# Reading the interface between a minibinder and a Nif11 domain protein

The starting design is a 79-residue minibinder that lays its second and third helices against a mostly helical site on a Nif11 domain-containing protein from Nostocaceae. All structures and binding outcomes described here come from computational prediction, not from measurement.

Target: MQRKFLTTAAEKEKIFHTQLVKYGVEYEKAAKAAKILASGKPDEQLTDEEIQLVTEVCRDWSVQNKRYKRLSSLVM

Starting design: SLLMRTERRLRRRLRRIARESKTAHEAFSASFSLLEDTVDELYRRYPMPGIEEVAIRVARTGFKLIGKVLDIVAEREAQ

Structure prediction before any mutation:
């Protein structure tokens, strides 16, 4: 009997894209990065351009996460 | 190093989430909450030059590890 996976690469891509956009990463940039992240490829298999894009997106995400945590503390 | 220790702690906690989560939805919710808190802690506890580089690398590693957690939980659900 063939096993079925409930989470596919496409489903992971959607999950990652949603999380990135939630934190204010630009929609099309987030879509490109989500595809790469969901692929499961190690960094050695990525082009320099793909590494740069993923790094930029992770930077954008981390900055917005810090900003949201800071704003949260200001709202009493 | 701070990067290596942070990544090791993140891996350990994500493995626990993978073991304990019943559904993929539960797993990704807990995993992303953990990653968000981990990155926030870096900025709060280590406000020093270069912390952004550490945070970026932790975030990238975290997204990759979360992908593996989702694979593990989804495979278990299918069984």
């Amino acid at each position: 009997m063939q096993r079925k996976f409930l989470t596919t690469a496409a489903e992971k891509e959607k999950i990652f894209h949603t999380q990135l956009v939630k934190y204010g990463v630009e929609y099309e940039k987030a879509a490109k990065a989500a595809k790469i992240l969901a692929s499961g490829k190690p960094d050695e298999q990525l082009t320099d351009e793909e590494i740069q894009l993923v790094t930029e997106v992770c930077r954008d995400w981390s900055v917005q996460n810090k900003r949201y945590k800071r704003l949260s503390s200001l709202v009493m | 190093s701070l990067l290596m220790r942070t990544e090791r702690r993140l891996r350990r906690r994500l493995r626990r989430i993978a073991r304990e989560s019943k559904t993929a939805h539960e797993a990704f919710s807990a995993s992303f909450s953990l990653l968000e808190d981990t990155v926030d802690e870096l900025y709060r506890r280590y406000p020093m030059p270069g912390i952004e580089e550490v945070a970026i690398r932790v975030a990238r590693t975290g997204f990759k590890l979360i992908g593996k957690v989702l694979d593990i939980v989804a495979e278990r659900e299918a069984q």

Binder helix 2 runs from target I15 past Q19 and W61 to K66 and K69. Helix 3 runs from target R59 toward the loop near the target's N-terminus. Each design mutates the binder and is compared with its parent, the highest-ranked design up to that point.

## The middle of helix 3

The first design carries I66V, at an isoleucine that only grazes target F16. It ranks level with the parent, which stays. Valine grazes F16 too, so the missing methyl group probably contributes little.

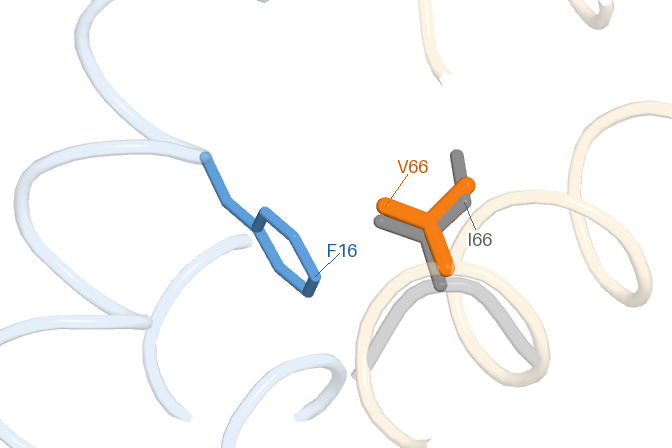
I66V beside target F16, with the old side chain in gray, the new one in orange and the target in blue. The close-ups each come from a single predicted structure, whose polar contacts are dashed; the text counts only contacts that most of the models share.

F63Q replaces a ring that nestles among target F16, Q19, L20, L37 and W61. The design ranks far lower and is dropped. Of those partners glutamine keeps only L37, and contacts shift elsewhere too. A flexible polar amide is probably a poor filling for this largely hydrophobic pocket.

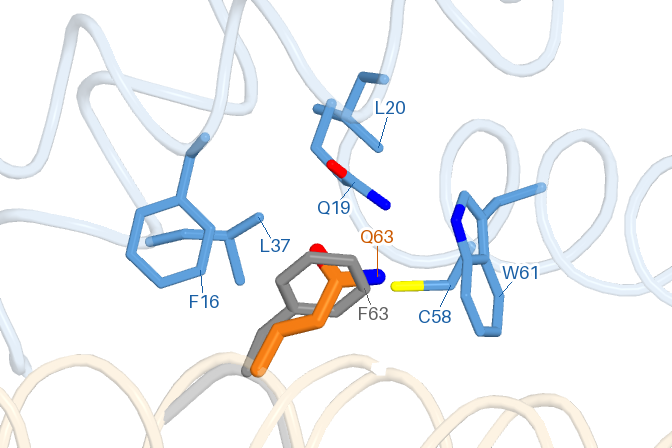
F63Q among target F16, Q19, L20, L37, C58 and W61.

F63V puts a small, branched hydrocarbon in the same pocket. It also ranks far lower, and the binder cannot be placed reliably. Hydrophobicity alone appears insufficient without the ring's size and shape.

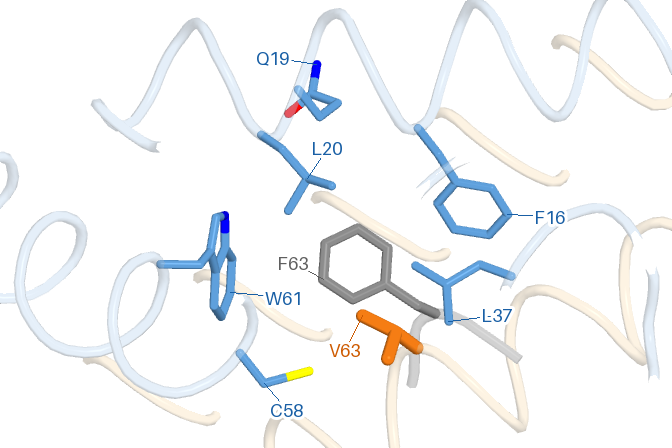
F63V with target residues including F16, L20 and W61.

With F63P, proline takes the ring's place. The ranking is again far lower, with no dependable model of the complex. Proline offers less surface and, lacking a backbone NH, may also distort helix 3. The parent keeps F63.

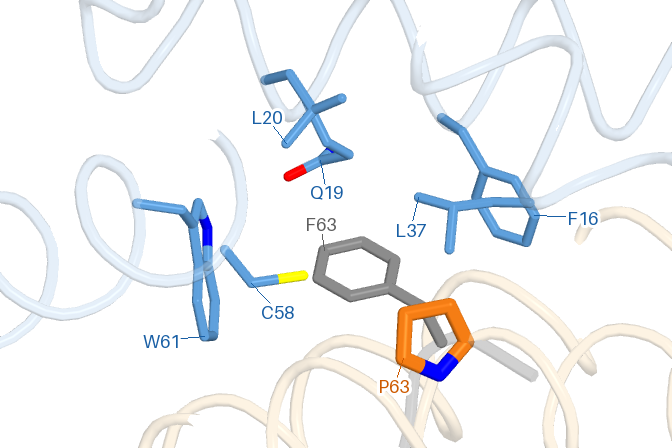
F63P with target residues including Q19, L37 and W61.

## Helix 2 and the neighboring face of helix 3

Y43R changes a helix 2 tyrosine that hydrogen-bonds to target S62 and rests against S62 and K66. This design ranks lower, so the tyrosine stays. Arginine retains the hydrogen bond and the K66 contact, but neither it nor binder V39 packs against S62. Looser packing and a positive charge beside a lysine are plausible costs.

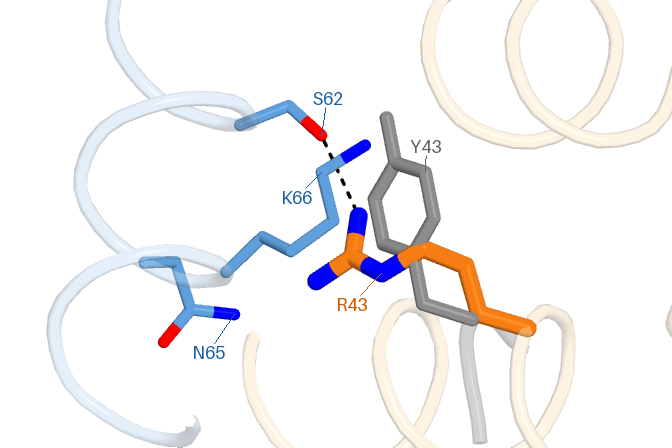
Y43R near target S62, N65 and K66.

A59L/F63Y enlarges both an alanine touching target W61 and the ring in the pocket. The pair ranks far lower and is discarded. Leucine reaches target C58, W61 and S62, while tyrosine holds F16, L20 and L37 but loses Q19 and W61. Binder L35 and E36 also lose contacts. Extra bulk may push helix 2 away, or the hydroxyl may be costly to bury; the two effects cannot be separated.

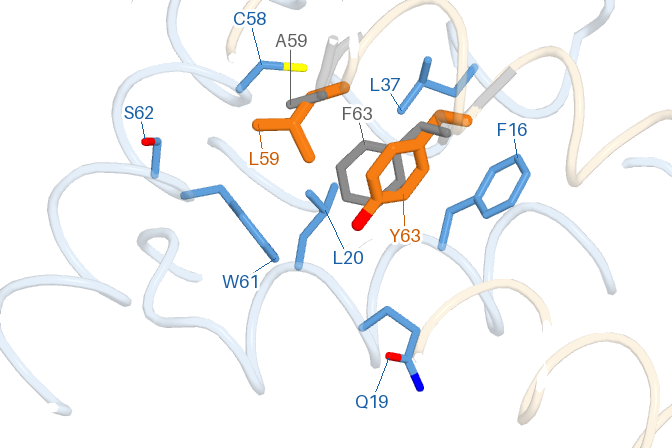
A59L/F63Y among target F16, Q19, L20, L37, C58, W61 and S62.

D37E/I66T lengthens a helix 2 aspartate salt-bridged to target K69 and makes the residue skimming target F16 more polar. The rank is essentially unchanged, and neither mutation is kept. Glutamate finds no lasting partner, whereas threonine settles against F16. Both changes may be minor, or they may cancel.

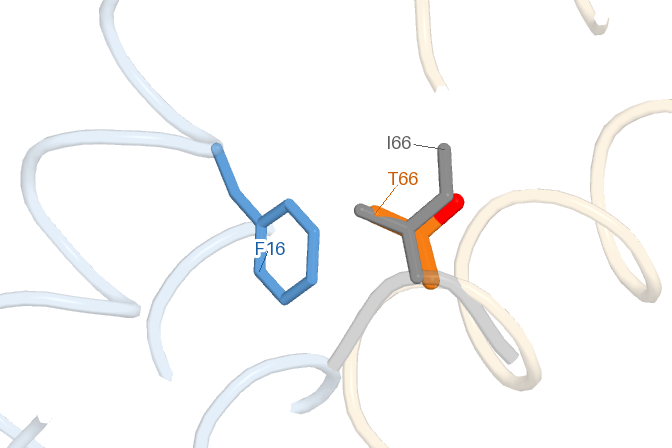
I66T next to target F16.

## Along helix 3

F63I/E75Q alters the pocket residue together with a glutamate lying against target F5. It ranks far below the parent and gives no trustworthy placement. The other results at binder position 63 make loss of the ring the likelier cause, although E75Q is not tested alone.

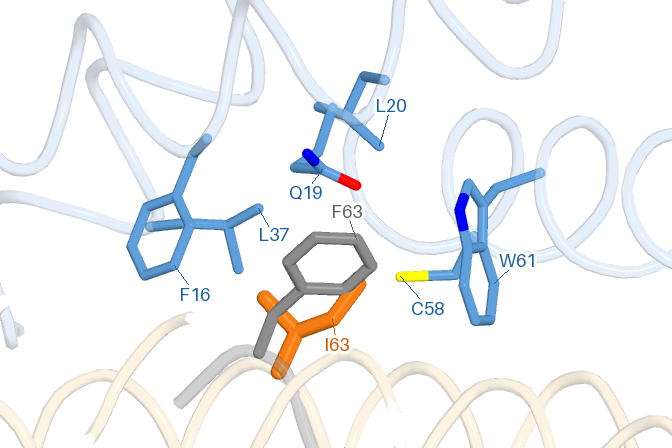
F63I with target residues including F16, L20 and L37.

F63N offers the same pocket a short amide. Far lower in rank, this design also leaves the binder's position uncertain. Asparagine presumably lacks both the reach and the nonpolar surface of phenylalanine, which remains in the parent.

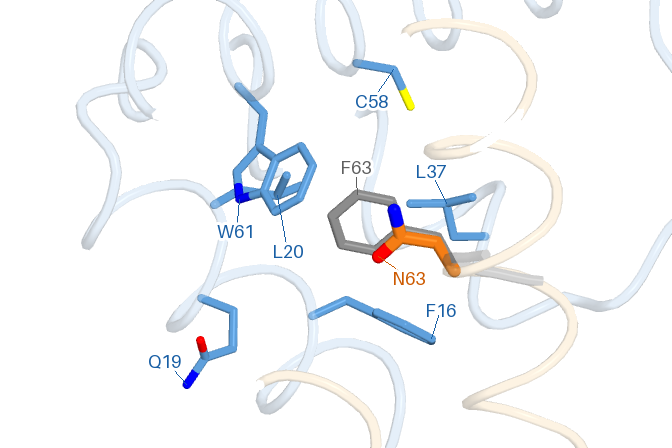
F63N with target residues including F16, Q19 and W61.

L70I swaps a leucine touching target I15 for its isomer. The design ranks about the same, and the parent stands. Isoleucine meets target T7 and K12 as well as I15, a reminder that additional contacts need not improve predicted binding.

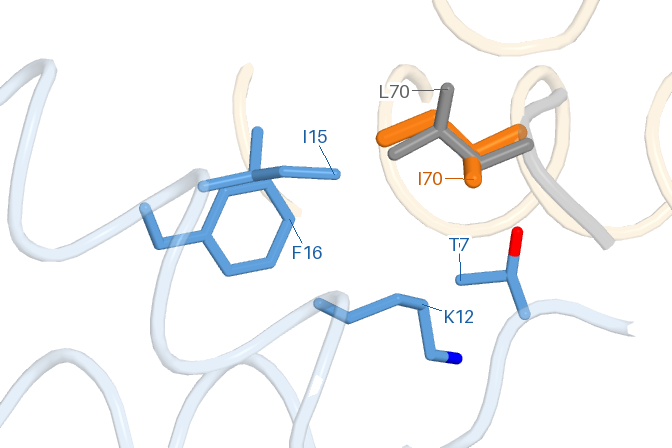
L70I near target T7, K12, I15 and F16.

R60I removes an arginine that forms a salt bridge with target D43, hydrogen-bonds to T55 and lies across V54 and C58. It ranks higher and becomes the parent. Isoleucine gives up both polar interactions but keeps V54 and C58. A compact hydrophobic group may suit this patch better than a long, charged chain that must be held still and partly stripped of water.

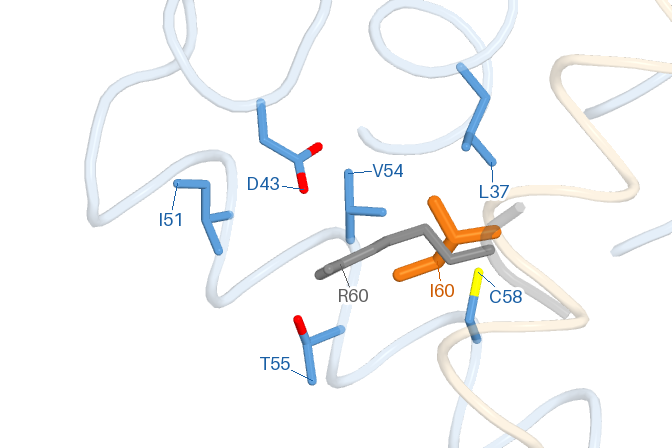
R60I among target L37, D43, I51, V54, T55 and C58.

On this parent, I56D introduces an acid where isoleucine contacts target T55 and R59. The result ranks lower and is set aside. Aspartate gains a salt bridge to R59 but loses T55, which suggests that the ion pair does not repay the lost packing.

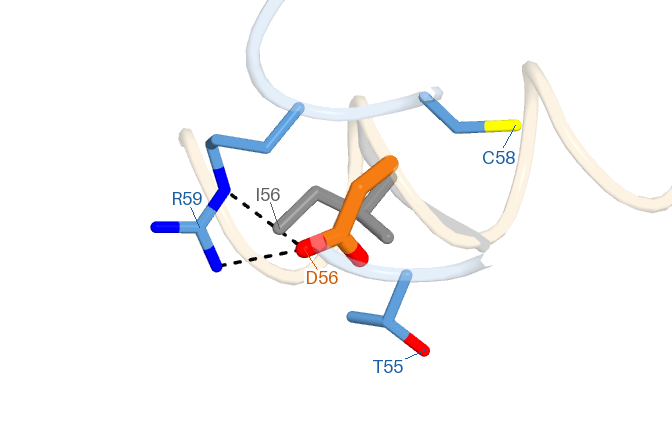
I56D beside target T55, C58 and R59.

A78R sits near the binder's C-terminus, where alanine has no persistent contact with the target. The ranking hardly moves, so alanine stays. Arginine finds no stable partner either, probably because this position lies outside the interface.

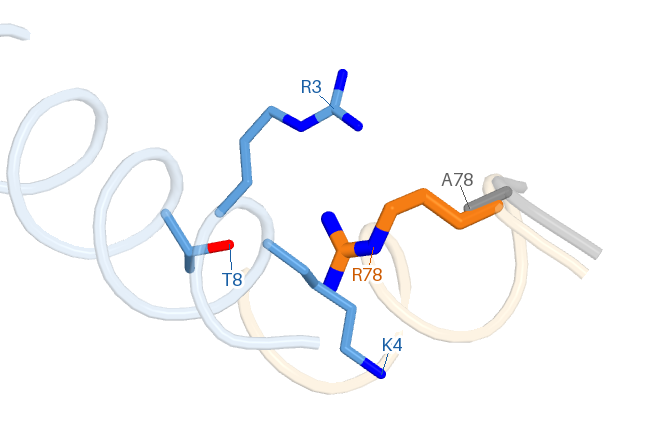
A78R with target R3, K4 and T8.

## Helix 2 and the rim of the site

Y43R now appears on the parent carrying R60I, where the tyrosine still engages target S62 and K66. Once more it ranks lower and is dropped. This time arginine packs against S62 and hydrogen-bonds to its side chain and backbone, but leaves K66. Binder V39 loses target W61, and binder E52 loses its packing against target R59. In both backgrounds, tyrosine seems to support the surrounding fit better.

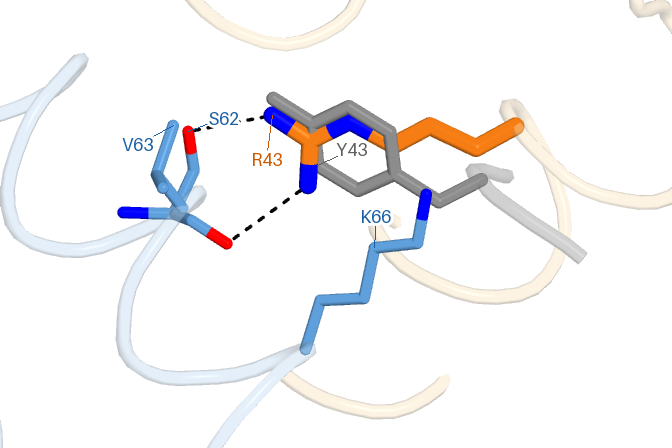
Y43R near target S62, V63 and K66.

D40A/I56T changes an aspartate resting on target K69 and the helix 3 isoleucine against target T55 and R59. Ranking higher, this design becomes the parent. Alanine still touches K69, and threonine keeps T55 and R59 while adding C58. Binder E36 gains a salt bridge to target K69, and binder E52 reaches target V63, though binder D71 loses packing against target K12. Threonine's branched shape may preserve a fit that aspartate cannot, and alanine favors helices, but either mutation could account for the gain.

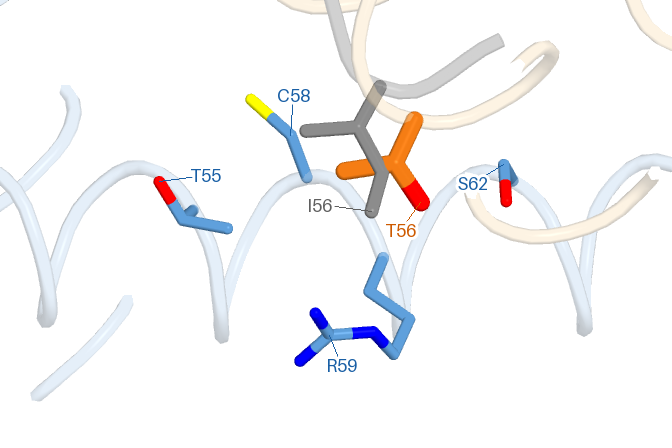
I56T among target T55, C58, R59 and S62.

F28A/F32L removes two helix 2 rings: both touch target I15, and the second also meets F16 and Q19. The design ranks higher, and both mutations carry forward. Alanine only brushes I15, leucine retains just Q19, and binder I66 now packs against target F16. Less bulk may let the helices seat more comfortably, but the contacts do not clearly explain the gain or assign it to either mutation.

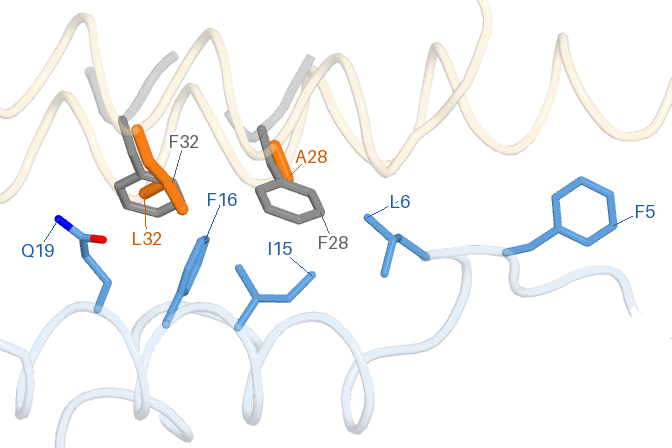
F28A/F32L near target F5, L6, I15, F16 and Q19.

L32Y/Y43D replaces the leucine on target Q19 and the tyrosine on target S62 and K66. The pair ranks lower, leaving the parent in place. The new tyrosine reaches target I15, F16 and Q19, while aspartate forms a salt bridge with K66 but loses S62. Binder E52 loses target R59 and V63 contacts, and binder T56 loses target T55. Renewed bulk at position 32, loss of the ring at 43, or both may be responsible.

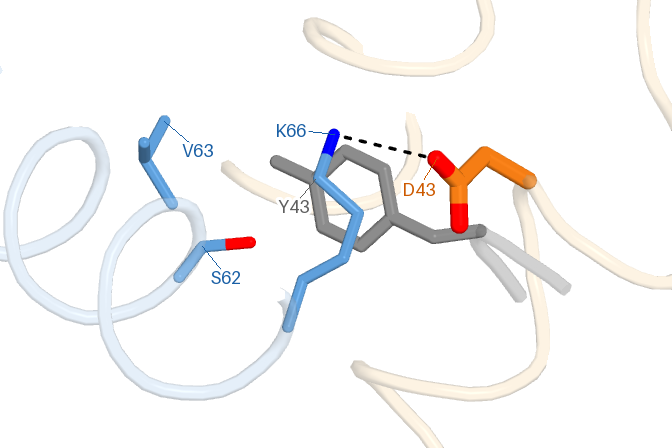
Y43D beside target S62, V63 and K66.

## The whole interface

The best design of the series carries F28A/F32L/D40A/I56T/R60I. It ranks far higher than the start, and its interface is predicted with confidence.

Its sequence: SLLMRTERRLRRRLRRIARESKTAHEAASASLSLLEDTVAELYRRYPMPGIEEVATRVAITGFKLIGKVLDIVAEREAQ

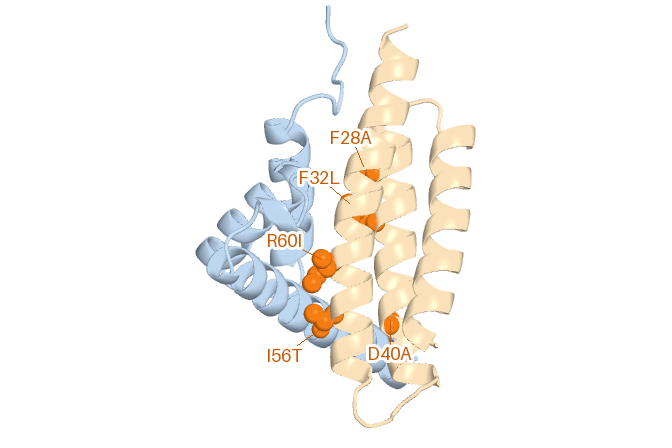
The final complex, with the target in pale blue, the binder in pale orange and side chains that differ from the start as orange spheres.

Above all, the predictions favor phenylalanine at binder position 63, filling the pocket formed by target F16, Q19, L20, L37, C58 and W61. They also favor tyrosine at 43 against target S62 and K66, a compact hydrophobic residue at 60 on target V54 and C58, and an uncharged, branched residue at 56. Around these, the best design retains binder L35, V39 and A59 against target W61, and binder E36 in a polar network with target Q19, K22, Y23, N65 and K69, although none of these is mutated alone.

Smaller side chains at binder positions 28, 32 and 40 are favored in the combinations tried, while the mutations at 37, 66, 70 and 78 make little difference. The predictions argue against replacing binder F63, and against trading close packing for a charge at positions 43 or 56, even when that charge forms a salt bridge.